The target is a bacterial DUF5069 domain-containing protein.

Target sequence (residues cited without a prefix): MKIEGLRSPQKKVGGLYHFGRMIDKIRLFYDDKLPKEYLSFRGLSAGLDGHLCGFLEINYDQLEERVKAGGTDKEILEWCYVDGHRPNKVQVRIWNGFVSKMGWRDLFLKFVNNIKKQAGIEDRDDIVTLFDLIGLDEGD

Starting antibody Fv (heavy chain H: and light chain L:, each numbered sequentially): VH: EVQLVESGGGLVQPGGSLRLSCAASGFTFSILSMHWVRQAPGKGLEWVASIYQDGSYTYYADSVKGRFTISADTSKNTAYLQMNSLRAEDTAVYYCARDSGSSIFTFALAYWGQGTLVTVSS VL: DIQMTQSPSSLSASVGDRVTITCRASQSIFTFLAWYQQKPGKAPKLLIYSASTLQSGVPSRFSGSRSGTDFTLTISSLQPEDFATYYCQQYFVVPLTFGEGTKVEIK

Predicted complex (target, then binder):
């Protein structure tokens, strides 16, 4: 299902995968435009939002309040850096490598395989990661 | 609007066979699964079987594995449950159900048929 | 297999009461939990999916929450039409499994 205003997790802000999408979900939620299917993933500690907030050393609820106050992606990211962790280039590469491979030979393998089983796509060897699943679900 | 209508229930003796049908209409197709869930008299809900992508993948509860076969006919927009070697403990109302099809992450059973009663008694 | 432990098995309540029903999953199911309402002689009706998201057309007095593997359905002010049996169900893995049900009866 393609959602207007929701970026793929592969779109970068400040060099980081998923940051733009996390902010898009917050903006869409408070505009009453985020589909109900996405609500349980908002700030989920075991999900993409939770991992990114952990990497940036920020609190998701505080991030929500900052996003509600407005501003650009860049301004919000700088707010995260002031109160949290500013990654260097190596750390950005490590985050992007981790998050883009979630589901491949890691702790999320069973999660991805369970979703594939229930979606009837177990034979799809081109669908391996959570990013792959999101792309399939959203028609990328 | 989405509708699911079960049929084919009835009285059958132990060891007998019965075929249930679930006719579906009103779906916007993207990812399709159909499920059978049963409820014995005075008891809770029990998942029985699931079919995905018109038969590419099928799954069964251990209690029915080897005896029941789920299938689909896309030209008729209908799922089936073939029940063989029926036992008294298979007596239940059988519901067909499906998810909304809006996301591969959402498999909650949004649509249910009215149910069809299967009674296995000598 | 994932076992869903639902409690209580029954409860009696008056119109206007706050009612709380709980489910515990035997292992992580993330947010892949649904709540259903069933009235006698009728099919189950989806109330809540993804642990806390209301299905379209469900009154806002119904809410769901999650803490780890513990899930809660709350009816903030019970109405006459809410006397029914409620089931939780995990849909993270096959086999799909339901809680044992909670019958909500008039006091």
């Amino acid at each position: 299902m393609k959602i207007e205003g929701l970026r793929s997790p592969q779109k970068k802000v400040g060099g980081l995968y998923h940051f733009g999408r996390m902010i898009d979900k917050i903006r869409l939620f408070y505009d009453d435009k985020l589909p109900k299917e996405y609500l349980s993933f908002r700030g989920l500690s075991a999900g993409l939002d939770g991992h990114l907030c952990g990497f940036l050393e920020i609190n998701y609820d505080q991030l929500e309040e900052r996003v509600k106050a407005g501003g650009t992606d860049k301004e919000i990211l700088e707010w995260c850096y002031v109160d949290g962790h500013r990654p260097n280039k190596v750390q950005v590469r490590i985050w992007n490598g981790f998050v883009s491979k979630m589901g491949w030979r890691d702790l999320f393998l069973k999660f991805v395989n369970n979703i594939k089983k229930q979606a009837g796509i177990e034979d799809r060897d081109d669908i391996v990661t959570l990013f792959d699943l999101i792309g399939l679900d959203e028609g990328d | 609007e989405v509708q699911l209508v079960e049929s084919g229930g009835g009285l059958v003796q132990p060891g007998g066979s019965l075929r249930l049908s679930c006719a579906a209409s009103g779906f916007t197709f993207s990812i399709l699964s159909m499920h059978w869930v049963r409820q014995a008299p005075g008891k809770g809900l029990e998942w029985v079987a699931s079919i995905y992508q018109d038969g590419s993948y099928t799954y069964y509860a251990d209690s029915v594995k080897g005896r029941f076969t789920i299938s689909a006919d896309t030209s008729k927009n209908t799922a089936y449950l073939q029940m063989n070697s029926l036992r008294a403990e298979d007596t239940a109302v059988y519901y067909c159900a499906r998810d909304s099809g809006s996301s591969i992450f959402t498999f909650a059973l949004a649509y249910w048929g009215q149910g069809t009663l299967v009674t296995v008694s000598s | 297999d994932i076992q869903m432990t639902q409690s209580p098995s029954s409860l009696s309540a008056s119109v206007g009461d706050r009612v709380t029903i709980t489910c515990r999953a035997s292992q992580s199911i993330f947010t892949f939990l649904a709540w259903y309402q069933q009235k006698p002689g009728k099919a189950p009706k989806l109330l809540i999916y993804s642990a806390s998201t209301l299905q379209s057309g469900v009154p806002s007095r119904f809410s769901g929450s999650r803490s780890g593997t513990d899930f809660t359905l709350t009816i903030s002010s019970l109405q006459p039409e809410d006397f029914a049996t409620y089931y939780c169900q995990q849909y993270f893995v096959v086999p799909l499994t339901f809680g044992e049900g909670t019958k909500v009866e008039i006091k």

All structures and effects on binding described here are computed predictions, not measurements.

Trial 1 changes H:tyrosine 52 to lysine, and the predicted effect is strongly positive. In CDR-H2, the tyrosine rests against target Gln118 and Gly120. Lysine keeps those contacts and adds a hydrogen bond to the Gln118 backbone, while H:Ser102 settles against Glu37. A flexible chain ending in an amine probably reaches backbone oxygens more easily than a rigid ring does. This variant becomes the incumbent, the best design so far.

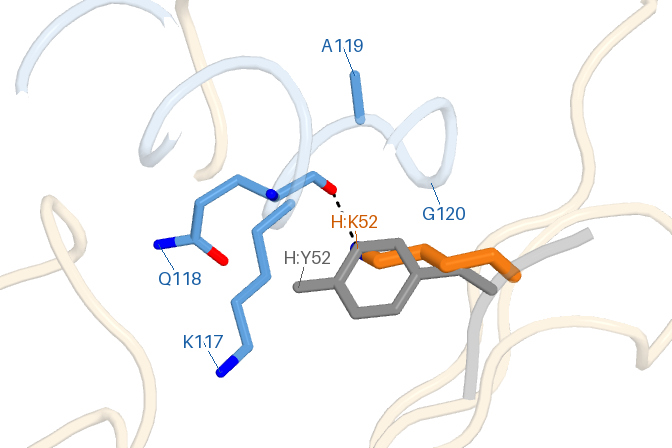
H:Tyrosine 52 to lysine, with the old side chain in gray, the new one in orange and target Lys117 to Gly120 in blue. These views use one predicted model apiece and draw its polar contacts as dashes; the text follows the consensus of the predictions, so the two can differ.

Trial 2 takes H:lysine 52 to glycine and ranks far worse than the incumbent. Both the hydrogen bond and the packing against Gln118 and Gly120 disappear. The lysine's benefit therefore seems to come from its own contacts, beyond simply removing the tyrosine's bulk. H:Lys52 stays.

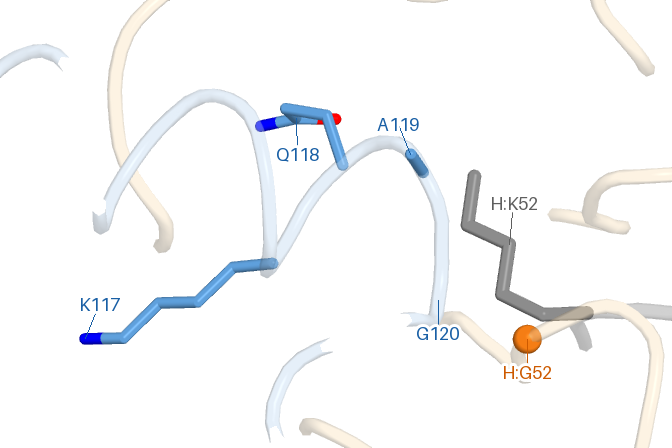
H:Lysine 52 to glycine, beside target Lys117, Gln118, Ala119 and Gly120.

In trial 3, H:serine 33 to valine is predicted to be tolerated, with no clear gain. This CDR-H1 serine has no lasting contact with the target, and valine only grazes Gln118 and Ala119. H:Lys52 meanwhile leaves Gln118 and bonds to the Gly120 backbone, which looks like an even exchange. The incumbent is unchanged.

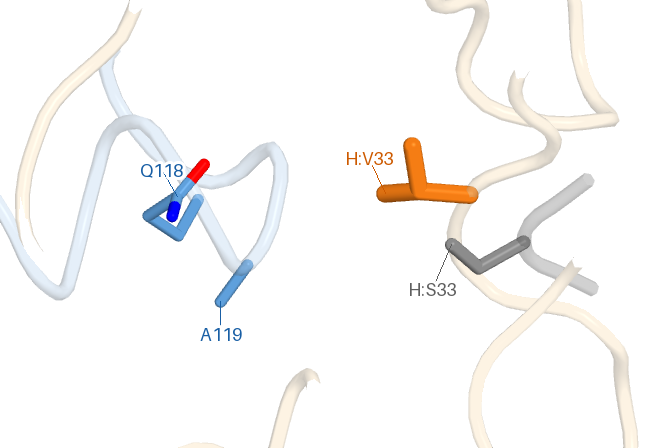
H:Serine 33 to valine, near target Gln118 and Ala119.

Trial 4, H:tyrosine 57 to asparagine in CDR-H2, ranks about level with the incumbent. Tyrosine lies against Gly120 and Asp123 and hydrogen-bonds to the latter's backbone and side chain. Asparagine retains only the Gly120 packing, suggesting that the Asp123 contacts contribute little, perhaps because water can replace them. The substitution is not adopted.

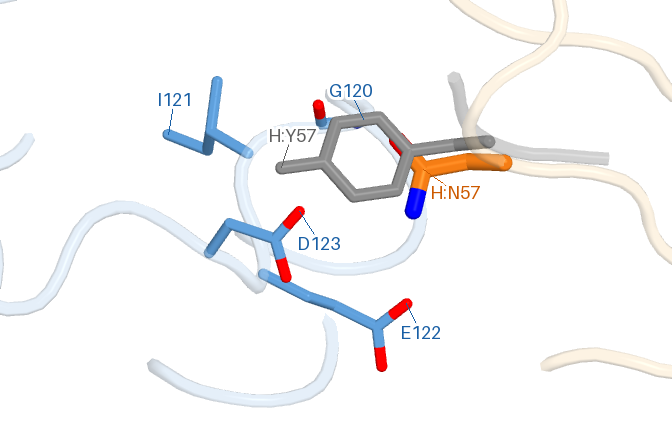
H:Tyrosine 57 to asparagine, alongside target Gly120 to Asp123.

Trial 5 changes H:phenylalanine 107 to tryptophan, which is predicted to be damaging. The CDR-H3 phenylalanine sits against Gln118 and Ala119, whereas tryptophan holds only Gln118. H:Lys52 also loses its bond and packing with Gln118, so the larger ring may be disturbing a closely fitted patch. H:Phe107 is retained.

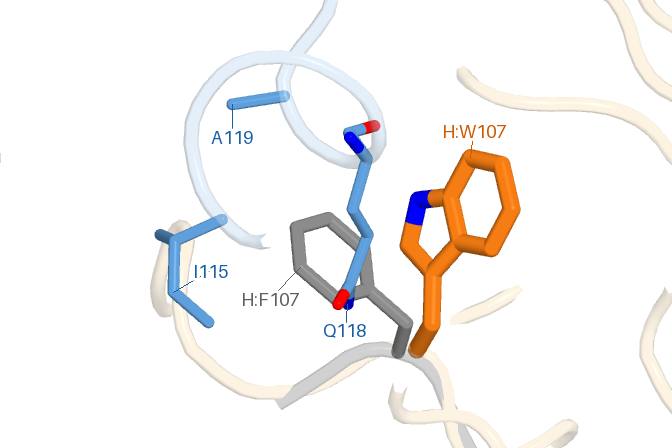
H:Phenylalanine 107 to tryptophan, with target Ile115, Gln118 and Ala119.

Trial 6 combines H:tyrosine 57 to histidine, H:threonine 106 to tyrosine and L:threonine 53 to tyrosine. The predicted effect is strongly negative. In the incumbent, H:Tyr57 meets Gly120 and Asp123, H:Thr106 in CDR-H3 brushes Glu37, and L:Thr53 in CDR-L2 leans on Lys36. The variant cannot be placed reliably on the target, so its contacts are unknown. Rings in place of small threonines may crowd the interface, but no single substitution can be blamed. All are dropped.

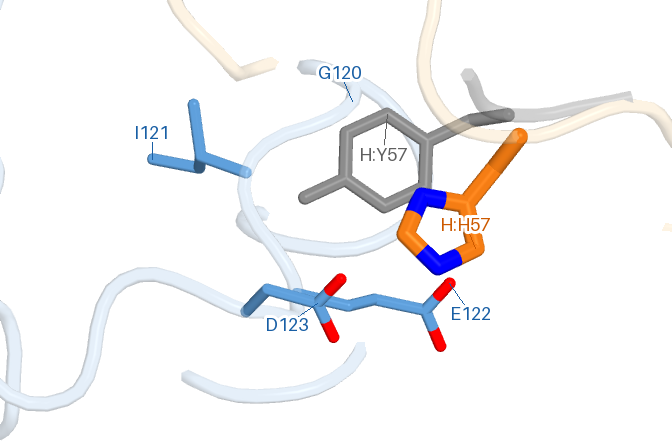
H:Tyrosine 57 to histidine, overlaid on the earlier design's pose beside target Gly120 to Asp123.

Trial 7 alters CDR-H3 with H:serine 102 to arginine, H:serine 103 to glycine and H:phenylalanine 107 to glutamate, and ranks far worse. The serines had hydrogen-bonded to Glu37 and Asp137 respectively, and the ring had covered Gln118 and Ala119. No dependable binding arrangement emerges for the variant. Losing the hydroxyls and putting a charge at a packing position are both plausible causes. The incumbent stands.

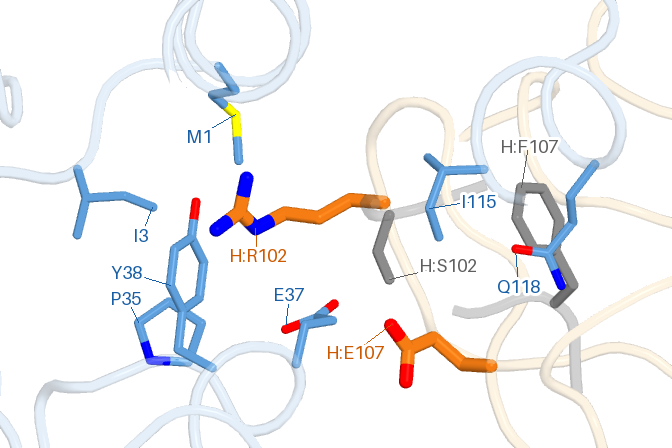
H:Serine 102 to arginine and H:phenylalanine 107 to glutamate, with target residues including Glu37, Tyr38, Ile115 and Gln118.

In trial 8, H:tyrosine 57 to arginine, H:serine 102 to asparagine and L:serine 50 to leucine are together predicted to be damaging. Arginine forms salt bridges with Glu122 and Asp123, and asparagine preserves the serine's Glu37 contacts. In CDR-L2, leucine reaches Glu37 and Phe41, where serine only skimmed Ser40.

Packing also shifts elsewhere: H:Thr106 gains Glu37 and L:Phe32 gains Phe41, but H:Ser103 loses Glu37, H:Phe105 loses Phe41 and L:Val93 loses Asn114. Leucine may be displacing useful neighbors at a cost the salt bridges cannot repay. The set is discarded.

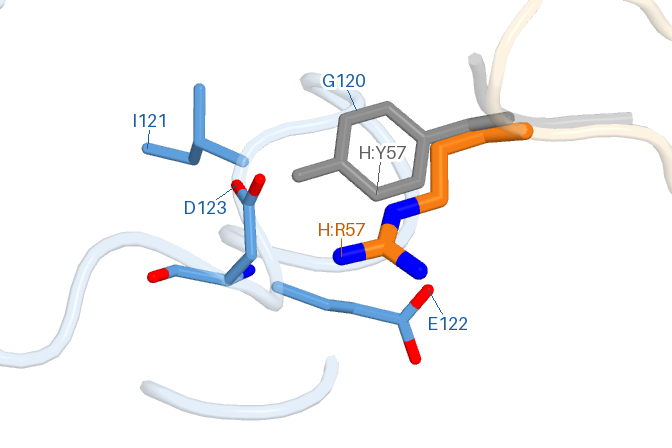
H:Tyrosine 57 to arginine, with target Gly120, Ile121, Glu122 and Asp123.

Trial 9 changes L:phenylalanine 30 to tyrosine in CDR-L1 and ranks better. Either ring lies against Ala46 and Phe111, so the contacts do not explain the gain. Possibly the hydroxyl suits a partly exposed position while the ring preserves the packing. L:Tyr30 joins the incumbent.

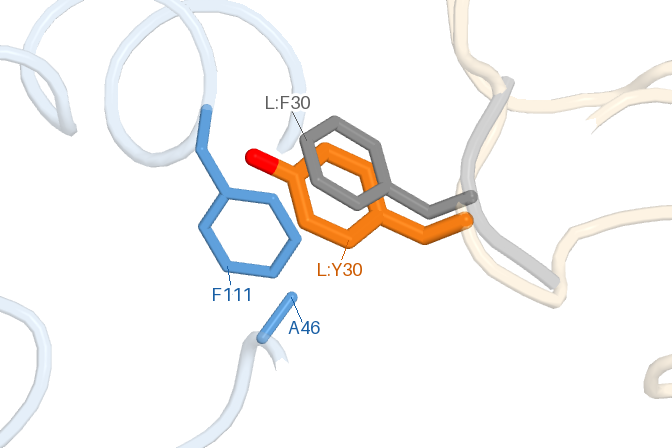
L:Phenylalanine 30 to tyrosine, next to target Ala46 and Phe111.

For trial 10, H:serine 103 to leucine, the predicted effect is strongly negative. Serine fits against Glu37 and hydrogen-bonds to Asp137, whereas with leucine the antibody's placement becomes uncertain. A larger, nonpolar side chain cannot supply that bond and probably fits poorly between the acidic residues. The serine stays.

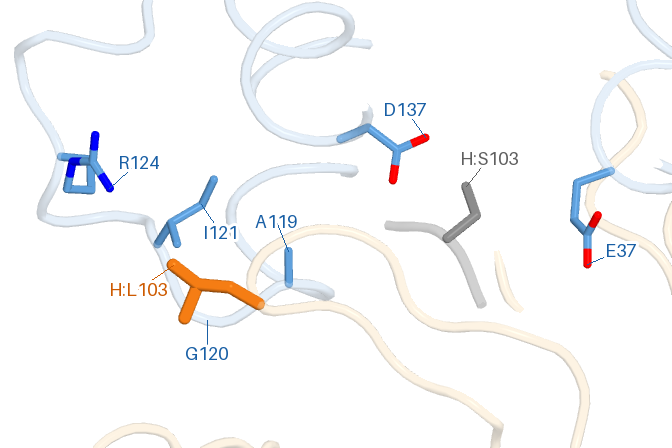
H:Serine 103 to leucine, overlaid on the earlier design's pose among target residues including Glu37, Arg124 and Asp137.

Trial 11 brings together H:threonine 106 to arginine, L:serine 50 to arginine and L:tyrosine 91 to histidine. It is predicted to be severely damaging. The threonine and serine had only glancing contact with Glu37 and Ser40, while L:Tyr91 in CDR-L3 bonded to Gln118 through its own backbone. The new complex is too uncertain to interpret. The long arginines may lack room, although their effect is not separated from the histidine's. None is kept.

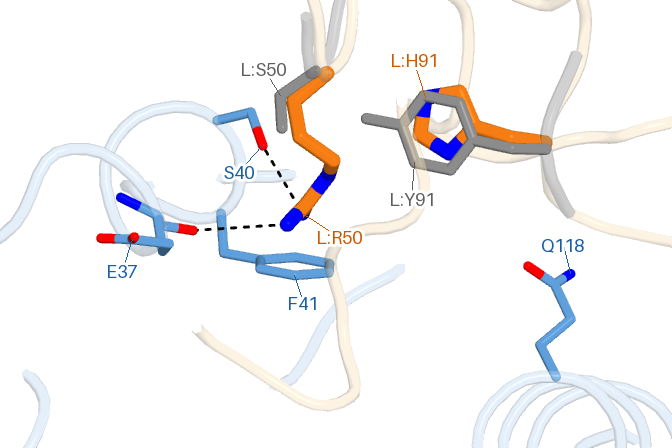
L:Serine 50 to arginine and L:tyrosine 91 to histidine, with target Glu37, Ser40, Phe41 and Gln118.

Trial 12 combines H:serine 33 to valine, L:phenylalanine 92 to tyrosine and L:leucine 96 to glutamine, and is predicted to be advantageous. In CDR-L3, tyrosine keeps the packing against Phe111 and Asn114, adds a hydrogen bond to Asn114 and bonds to Gln118 through its backbone. Glutamine turns leucine's faint contact with Gln118 into a hydrogen bond, while valine again only grazes the target.

H:Phe105 picks up Ile134 and L:Val94 picks up Gln118, as H:Tyr59 loses its bond to the Lys117 backbone and H:Ile104 leaves Ile115. Since valine alone was neutral earlier, the polar light-chain additions are the likelier contributors, though neither is isolated. All three substitutions are carried forward.

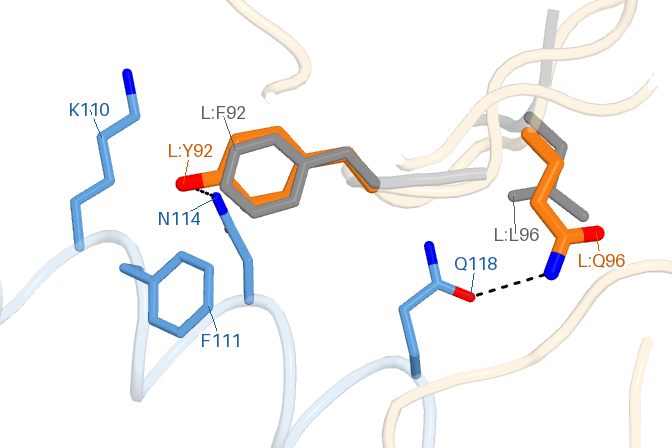
L:Phenylalanine 92 to tyrosine and L:leucine 96 to glutamine, with target Lys110, Phe111, Asn114 and Gln118.

Trial 13 takes L:threonine 31 to isoleucine, L:glutamine 55 to glutamate and L:glutamine 96 to asparagine. The predicted effect is positive. In CDR-L1, isoleucine extends threonine's Ser40 contact to the hydrophobic Phe41 and Leu44. L:Glu55 remains marginal to Lys36, and L:Asn96 preserves the Gln118 bond. L:Ser52, L:Thr53 and the backbone of L:Ser50 now hydrogen-bond to Ser40, while L:Val94 leaves Gln118. A closer fit around Ser40 may explain the gain, but the credit belongs to the whole set, which enters the incumbent.

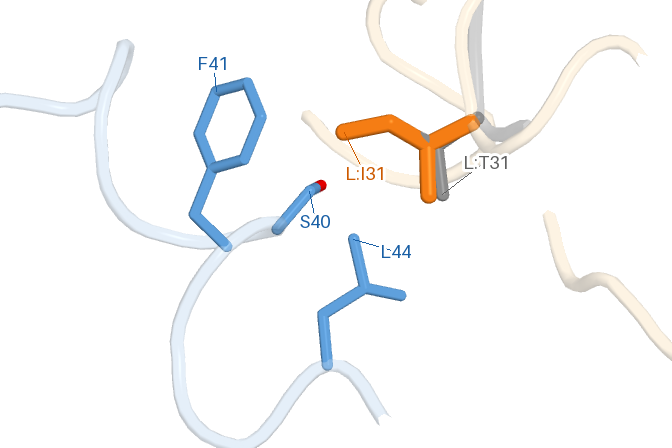
L:Threonine 31 to isoleucine, beside target Ser40, Phe41 and Leu44.

In trial 14, H:valine 33 to aspartate, H:tyrosine 59 to aspartate and L:tyrosine 91 to asparagine leave the ranking essentially unchanged. H:Asp33 gives up valine's weak contacts. In CDR-H2, H:Asp59 trades Lys117 packing and a Glu122 hydrogen bond for a salt bridge to Lys117. L:Asn91 keeps the Gln118 bond, which uses the binder's backbone. H:Lys52 moves its bond from Gly120 to Gln118, H:Gln53 meets Gly120 and L:Ile31 loses Ser40. Gains and losses appear to cancel, and the incumbent remains.

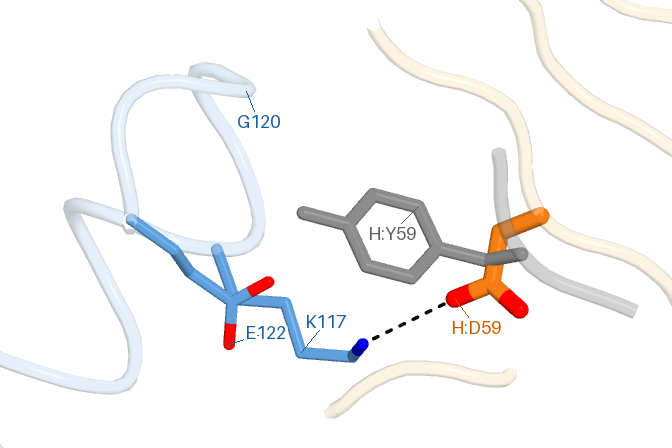
H:Tyrosine 59 to aspartate, with target Lys117, Gly120 and Glu122.

Trial 15 changes H:serine 102 to asparagine, L:threonine 53 to aspartate and L:glutamate 55 to proline, and ranks worse. Asparagine maintains the Glu37 contacts. Aspartate bonds to the side chain and backbone of Ser40 but gives up threonine's packing against Lys36, and proline makes no stable contact. Lost packing or a constrained CDR-L2 backbone could be responsible, though a cost from asparagine cannot be excluded. These substitutions are set aside.

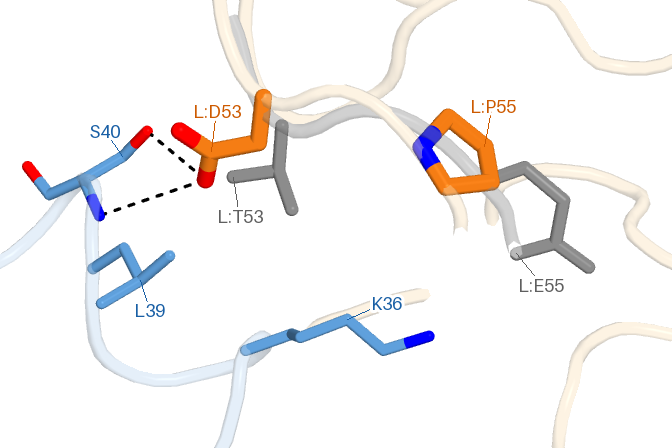
L:Threonine 53 to aspartate and L:glutamate 55 to proline, near target Lys36, Leu39 and Ser40.

The best design overall is the incumbent from trial 13, which ranks far better than the start. It carries H:Val33, H:Lys52, L:Tyr30, L:Ile31, L:Glu55, L:Tyr92 and L:Asn96.

Final sequence: VH: EVQLVESGGGLVQPGGSLRLSCAASGFTFSILVMHWVRQAPGKGLEWVASIKQDGSYTYYADSVKGRFTISADTSKNTAYLQMNSLRAEDTAVYYCARDSGSSIFTFALAYWGQGTLVTVSS VL: DIQMTQSPSSLSASVGDRVTITCRASQSIYIFLAWYQQKPGKAPKLLIYSASTLESGVPSRFSGSRSGTDFTLTISSLQPEDFATYYCQQYYVVPNTFGEGTKVEIK

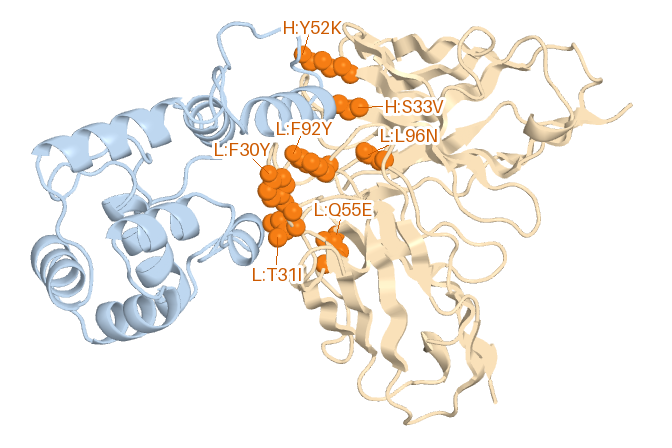
The whole final complex, with the target in pale blue, the binder in pale orange and side chains that differ from the start as orange spheres.

Against this target, the predictions favor a hydrophobic center bordered by well-placed hydrogen bonds. H:Ile104, H:Phe105 and L:Phe32, none of them varied here, cover the surface formed by Phe41, Phe111, Ile115, Leu130, Leu133 and Ile134. Beside them, H:Phe107 is preferred over tryptophan. Single substitutions most clearly support H:Lys52, a long donor reaching the backbone around Gln118 and Gly120, the small polar H:Ser103 next to Asp137, and the aromatic L:Tyr30 against Ala46 and Phe111. Combined substitutions suggest a hydrophobic L:Ile31 near Leu44, a hydroxyl-bearing ring at L:Tyr92 for Asn114 and an amide at L:Asn96 for Gln118, with small polar CDR-L2 residues around Ser40.

The predictions disfavor removing the side chain of H:Lys52 or placing nonpolar bulk at H:Ser103. Combinations that enlarge H:Ser102, H:Thr106 or L:Ser50 also consistently rank worse. H:Tyr57 and H:Tyr59 appear more permissive, but the variants with salt bridges there bring no predicted gain in binding.